Biochemist: We start from two sequences. The target is an HMA domain-containing protein from Parolsenella catena: MPARDPLGRRGGDCAAGANDNIEKGCIMNYTIKTQGIMCGHCEAKVESALLAVAGVTDAEADHETNVVTVEAEGVEPEQLKAAIEGASDTYKVLEVAAQ

The starting binder is a nanobody: QVQLVESGGGLVQAGGSLRLSCAASGLTGPVVVEGWFRQAPGKEREFVAAIFSFGFTLYADSVKGRFTISRDNSKNTQYLQMNSLKPEDTAVYYCAAREYDEERGRYTPFYWGQGTQVTVSS

Predicted structure:
């Protein structure tokens, strides 16, 4: 089910390979497939939980598609999953894909 | 010019309680999240608790049921009530806040306080 690129990653436009440059100047966009987001209140909770993660610069959740988009710098996908699932026991993250 | 000033830290025996305060000044936009993080020696800073403008609260699993975050809107002050303290809660506690920057149309990075030491002795 995961649509991974076996040759590497399709992230944001990060030209530098250095770890410090990636953390400082590399904004990544994530598309996250979820389950359990059912209304506008759920969207607000998910977005708020993501905004409690240092490095997240924007977050939008859509209860009709259960797709969450996140713009972040220096954040690991596992942090995003933990934030969404921590907002409620009913939310599940199915896939985190970097753009 | 945003300043966050923590107070209320100290030494307490296991099972005891402390109440941390964070007084904020210089915030001009809508406040999105206020919260607490902590850092124990040799460990990375970790999330503890947050409160949002609409009243939603989040807690790390390790503190759920023992810690309560709240705020006093009239004083731009948030509080972390810490009960049933354990030695593993020993850390420097930092308050943090994030605003929405209406001029730029984006969220600010977290503003951080300087930290207050909490030491829980067994």
């Amino acid at each position: 089910m995961p649509a991974r690129d076996p040759l590497g990653r399709r992230g944001g436009d990060c030209a530098a390979g250095a770890n410090d440059n990636i953390e400082k100047g590399c904004i990544m966009n994530y598309t996250i497939k979820t389950q359990g987001i059912m209304c506008g209140h759920c969207e607000a909770k998910v977005e708020s939980a993501l905004l409690a993660v240092a490095g997240v610069t924007d977050a939008e959740a859509d209860h009709e598609t259960n797709v969450v988009t996140v713009e972040a710098e220096g954040v690991e996908p596992e942090q995003l999953k933990a934030a969404i699932e921590g907002a409620s026991d009913t939310y599940k993250v199915l896939e985190v894909a970097a753009q | 010019q945003v300043q966050l000033v923590e107070s209320g830290g100290g030494l307490v025996q296991a099972g005891g309680s402390l109440r941390l305060s964070c007084a904020a000044s210089g915030l001009t936009g809508p406040v999105v999240v206020e919260g607490w993080f902590r850092q124990a020696p040799g460990k990375e800073r970790e999330f503890v608790a947050a409160i949002f403008s609409f009243g939603f609260t989040l807690y790390a699993d390790s503190v759920k049921g023992r810690f309560t975050i709240s705020r006093d809107n009239s004083k731009n002050t948030q509080y972390l009530q810490m009960n049933s303290l354990k030695p593993e809660d020993t850390a420097v506690y930092y308050c943090a806040a994030r605003e929405y920057d209406e001029e730029r149309g984006r969220y600010t990075p977290f503003y951080w306080g300087q930290g207050t030491q909490v030491t829980v002795s067994s």

Where does it sit?

Structural biologist: On a largely helical patch of the target, made of H41, A44, K45, S48, A49, L51, A52 and A87. Around it lie loop residues R4, V53, A54 and V56, and strand residues T57 and D58. Numbering runs sequentially along each chain, without an antibody scheme. All structures and binding outcomes here come from computed models of the complex, not from measurement.

Biochemist: What does F54Y do, in the binder's CDR2?

Structural biologist: The modelled interface deteriorates. F54 lies against the target's A44 and S48, whereas the tyrosine variant cannot be placed reliably on the target. The added hydroxyl may be hard to accommodate in this setting, but that is a guess. The starting design stays.

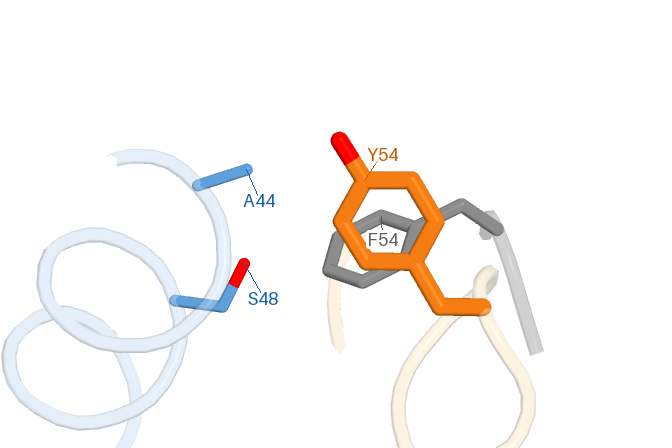
F54Y beside the target's A44 and S48, with the old side chain gray, the new one orange and target residues blue. These views use one predicted model apiece and draw its polar contacts as dashes; the text goes by what most predictions agree on, which may be fewer bonds.

Biochemist: And F52D, in the same loop?

Structural biologist: That gives a predicted gain. The phenylalanine simply rests on the target's S48, while aspartate keeps the contact and adds a hydrogen bond. The binder's R98, in CDR3, also settles against the target's L51. A small polar side chain plausibly suits a serine hydroxyl better than a bulky ring does. F52D is carried forward.

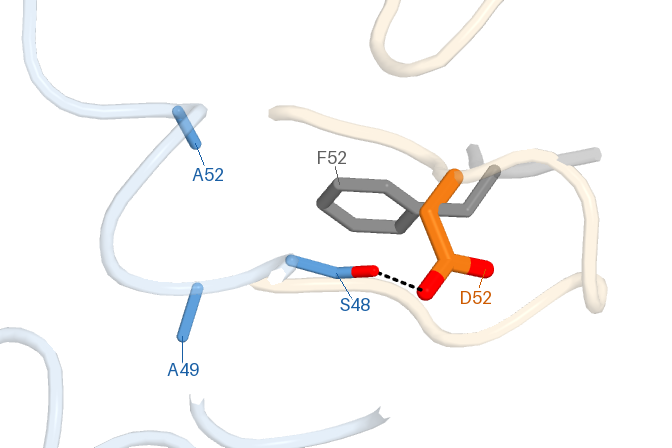
F52D with the target's S48, A49 and A52.

Biochemist: What if that aspartate becomes an amide, D52N?

Structural biologist: The result is a predicted loss against the best design so far. Asparagine still touches and hydrogen-bonds to the target's S48, and the binder's F56 even reaches the target's H41. These contacts don't explain the drop, though they show that the hydrogen bond alone doesn't decide the outcome. D52 stays.

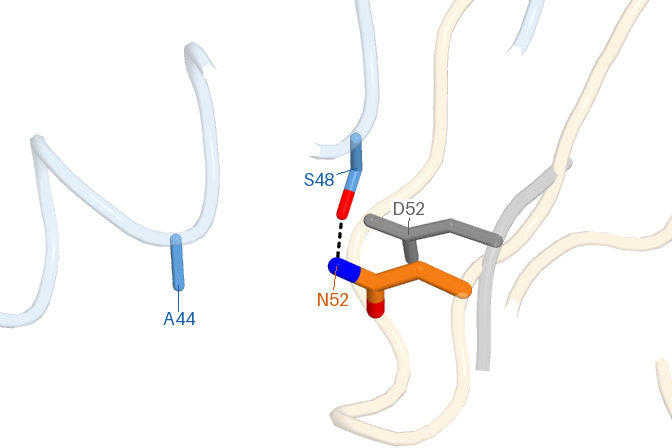
D52N with the target's A44 and S48.

Biochemist: How does F110L fare, in CDR3?

Structural biologist: The modelled interface deteriorates sharply. F110 covers the target's A52 and A54, and with leucine no convincing arrangement of the complex emerges. Alanines present a shallow nonpolar surface, which a broad ring probably covers better than a smaller, branched side chain. We keep the phenylalanine.

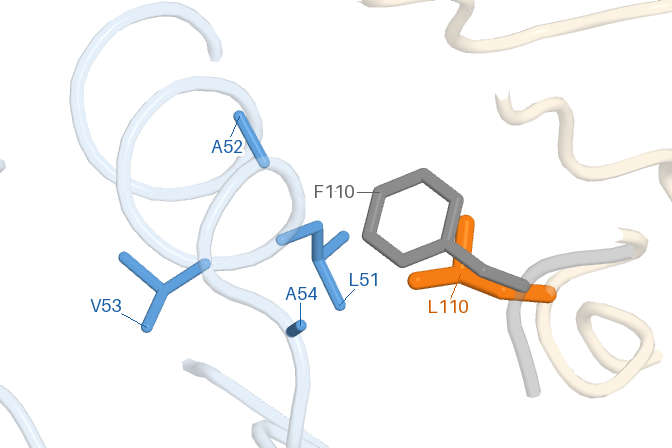
F110L, overlaid on the earlier design's pose, with the target's L51, A52, V53 and A54.

Biochemist: What about V33W, in CDR1?

Structural biologist: It brings a large predicted loss. V33 nestles against the target's L51 and A52, and the tryptophan variant has no dependable docking position. The likely reading is that a space suited to valine cannot take an indole. V33 remains.

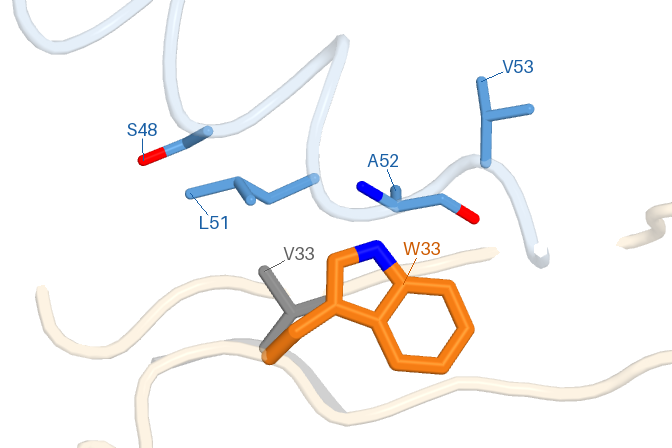
V33W, overlaid on the earlier design's pose, with the target's S48, L51, A52 and V53.

Biochemist: Suppose F54Y is made on the design carrying D52?

Structural biologist: Here the modelled interface improves, and Y54 is kept. In this design F54 leans on the target's A44, and tyrosine only grazes it, so closer packing isn't the reason. The same replacement was unfavorable with the binder's F52 nearby, which suggests that its effect depends on the rest of the loop.

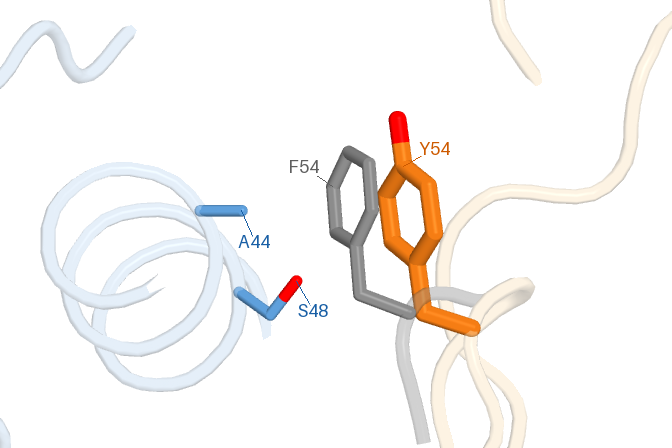
F54Y with the target's A44 and S48.

Biochemist: What happens with F56L, further along CDR2?

Structural biologist: There is a large predicted loss. F56 lies against the target's K45 and A87. Leucine merely brushes K45 and loses A87, and the binder shifts on the target. The ring probably provides the reach and flat face needed to cover the lysine's hydrocarbon stem and the surface beside it. F56 is retained.

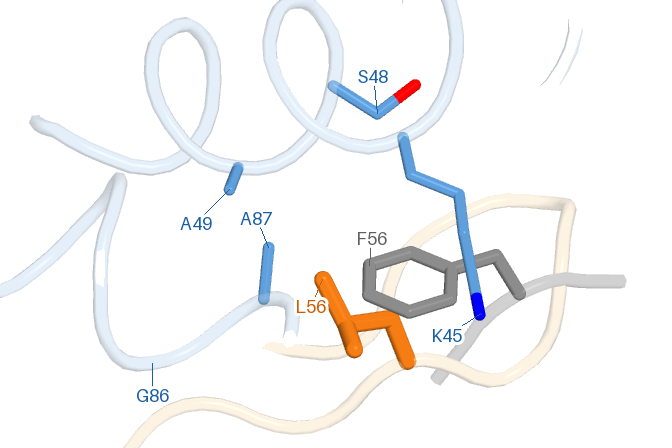
F56L with the target's K45, S48, A49, G86 and A87.

Biochemist: And Y107Q, in CDR3?

Structural biologist: The modelled interface deteriorates badly. Y107 rests on the target's L51 and D58, and with glutamine the binder's placement becomes uncertain. Glutamine preserves some polarity but offers no ring to lay over the leucine, which may be what matters. The tyrosine stays.

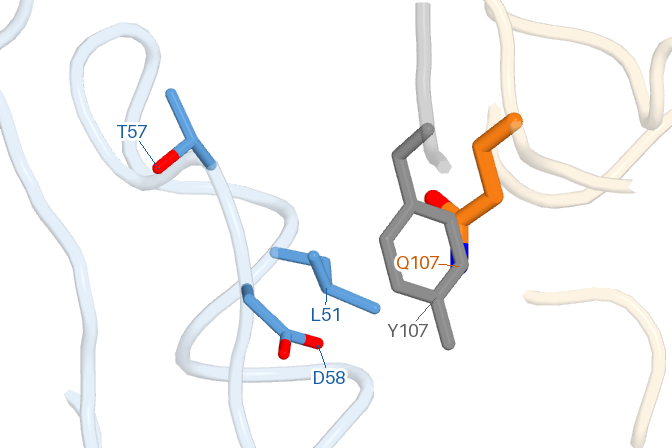
Y107Q, overlaid on the earlier design's pose, with the target's L51, T57 and D58.

Biochemist: Back in CDR2, what does Y54H do?

Structural biologist: It yields a predicted gain, so H54 joins D52 in the best design so far. Tyrosine only skims the target's A44, and histidine makes no consistent contact with the target at all. Direct contacts cannot account for this. Perhaps a smaller polar ring is easier to accommodate at the edge of the interface.

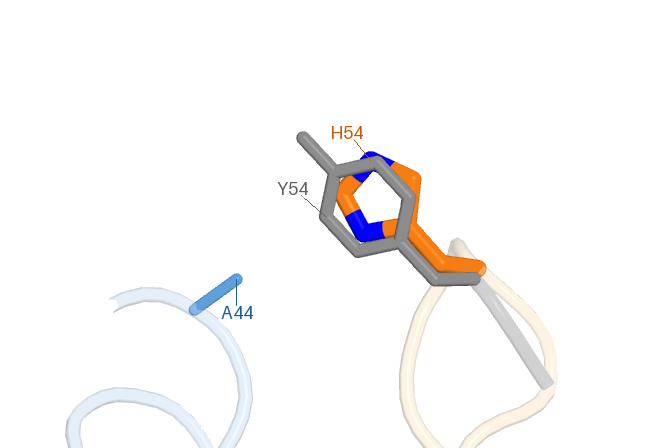
Y54H with the target's A44.

Biochemist: What comes of V33I, in CDR1?

Structural biologist: The modelled interface deteriorates. Valine touches the target's L51 and A52, while isoleucine holds L51 but trades A52 for S48. Together with the tryptophan result, this suggests a snug space where even one extra carbon alters the fit. We stay with valine.

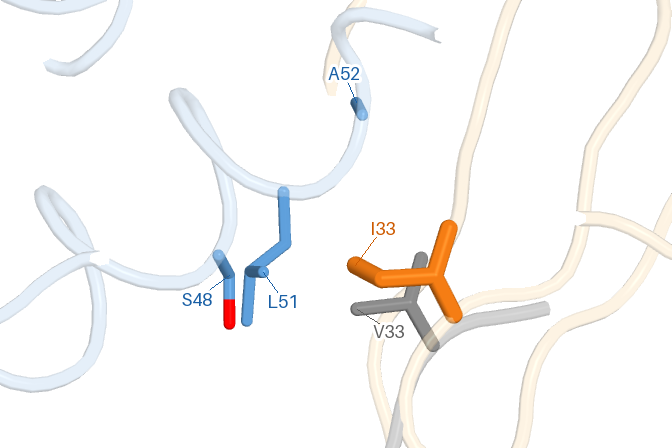
V33I with the target's S48, L51 and A52.

Biochemist: How about F56R+L58F+Y107H, across CDR2 and CDR3?

Structural biologist: A large predicted loss follows, and none of them is kept. Beforehand, F56 meets the target's K45 and A87, L58 its A49 and A87, and Y107 its L51 and D58. Afterwards the complex has no trustworthy geometry. Arginine would put a positive charge near the lysine, and positions 56 and 107 have each proved sensitive, but this variant cannot single out a cause.

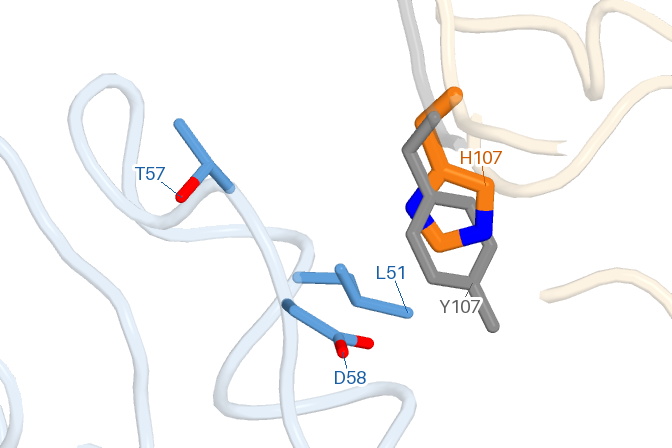
Y107H, overlaid on the earlier design's pose, with the target's L51, T57 and D58.

Biochemist: And V32T+L58A+F110Y, with a replacement in each CDR?

Structural biologist: The modelled interface deteriorates steeply, so the best design so far stands. V32 lightly touches the target's L51, L58 lies on its A49 and A87, and F110 covers its A52 and A54. The variant finds no reliable seat. It removes nonpolar bulk at 58 and adds hydroxyls at 32 and 110, and any of these could contribute.

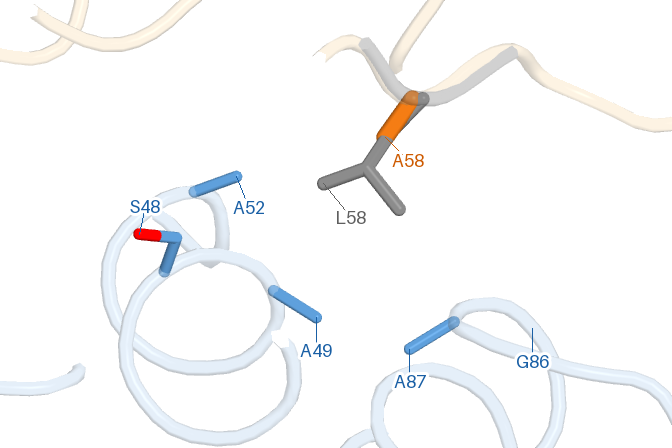
L58A, overlaid on the earlier design's pose, with the target's S48, A49, A52, G86 and A87.

Biochemist: What does V32D do on its own, in CDR1?

Structural biologist: The predicted loss is large. Valine's contact with the target's L51 is faint, yet aspartate leaves the binder without a well-defined position. A charge beside that leucine may be costly, or valine may help shape the loop. V32 is kept.

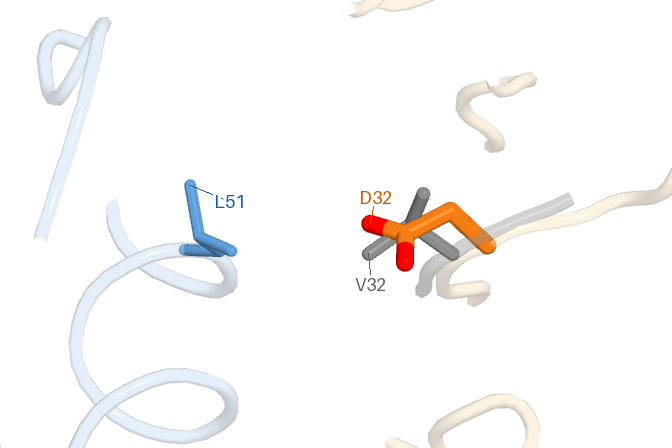
V32D, overlaid on the earlier design's pose, with the target's L51.

Biochemist: And E34W, also in CDR1?

Structural biologist: The modelled interface deteriorates greatly. Neither glutamate nor tryptophan holds a lasting contact with the target, but the binder's F56 loses the target's A87. The effect is presumably indirect, with the bulky ring disturbing the binder's own packing. E34 stays.

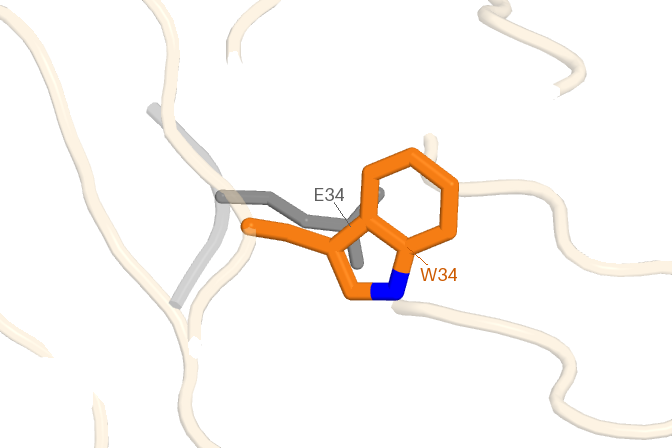
E34W, with no target residue near enough to be drawn.

Biochemist: What about G29Y+D52S+L58F, in CDR1 and CDR2?

Structural biologist: The modelled interface improves, and all three are carried forward. Position 29 stays clear of steady contact either way. S52 gives up the hydrogen bond to the target's S48 and only brushes it. Where L58 touched the target's A49 and A87, F58 spreads over K45 and S48 as well.

Elsewhere, the binder's framework F37 gains the target's A54, its H54 gains A44, and its F56 gains H41 while leaving A87. The binder's R98 no longer lies against the target's L51, nor its Y107 against D58. Broader coverage of the helix by F58 is an attractive explanation, but no variant isolates it, so the credit belongs to the combination.

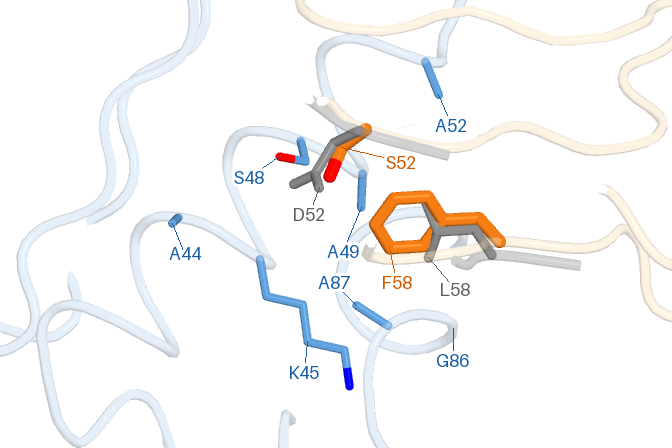
L58F and D52S with the target's A44, K45, S48, A49, A52, G86 and A87.

Biochemist: How does F110I fare, in CDR3?

Structural biologist: It causes a large predicted loss and is not kept. Phenylalanine covers the target's A52 and A54, but isoleucine reaches only A54. The binder's F37 also loses that alanine, although R98 regains its packing against the target's L51. As with leucine, a branched side chain seems unable to stand in for the ring.

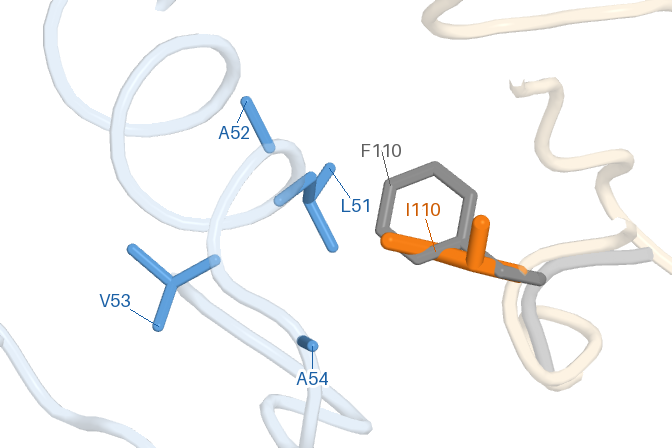
F110I with the target's L51, A52, V53 and A54.

Biochemist: Which design comes out best overall?

Structural biologist: The one carrying G29Y+F52S+F54H+L58F relative to the start. It shows a large predicted gain over that design, and its interface is modelled with confidence. Its sequence is: QVQLVESGGGLVQAGGSLRLSCAASGLTYPVVVEGWFRQAPGKEREFVAAISSHGFTFYADSVKGRFTISRDNSKNTQYLQMNSLKPEDTAVYYCAAREYDEERGRYTPFYWGQGTQVTVSS

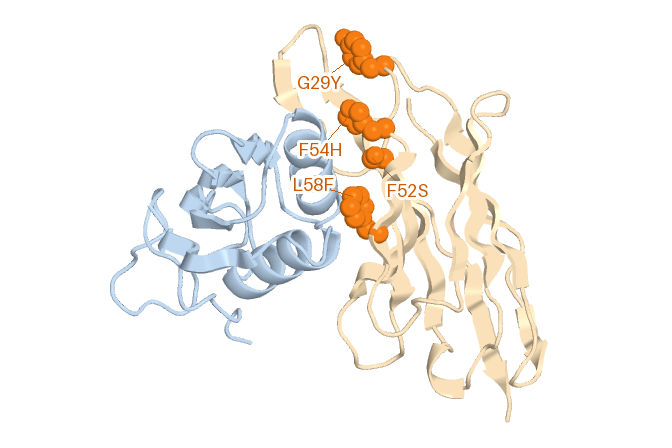
The whole final complex, with the target pale blue, the binder pale orange and side chains that differ from the start as orange spheres.

Biochemist: So what does this target want from a binder?

Structural biologist: The predictions favor broad aromatic side chains over its shallow, alanine-rich surface. In CDR2, F56 covers the target's H41, A44 and K45, and F58 covers its K45, S48, A49 and A87. In CDR3, Y107 rests on the target's L51 and F110 on its A52 and A54, with framework F37 and W112 also meeting that A54. A compact valine at binder position 33 fits against the target's L51 and A52. R98 hydrogen-bonds to the backbone of the target's L51 and V56, though it was never replaced.

At binder position 52, the models favor aspartate over phenylalanine or asparagine, and accept serine within a combination. At 54 they favor histidine, with the caution that preferences there depend on context. They argue against trading the rings at 56, 107 or 110 for non-aromatic side chains, enlarging V33, putting aspartate at 32, or putting tryptophan at 34, even though that position makes no steady contact with the target.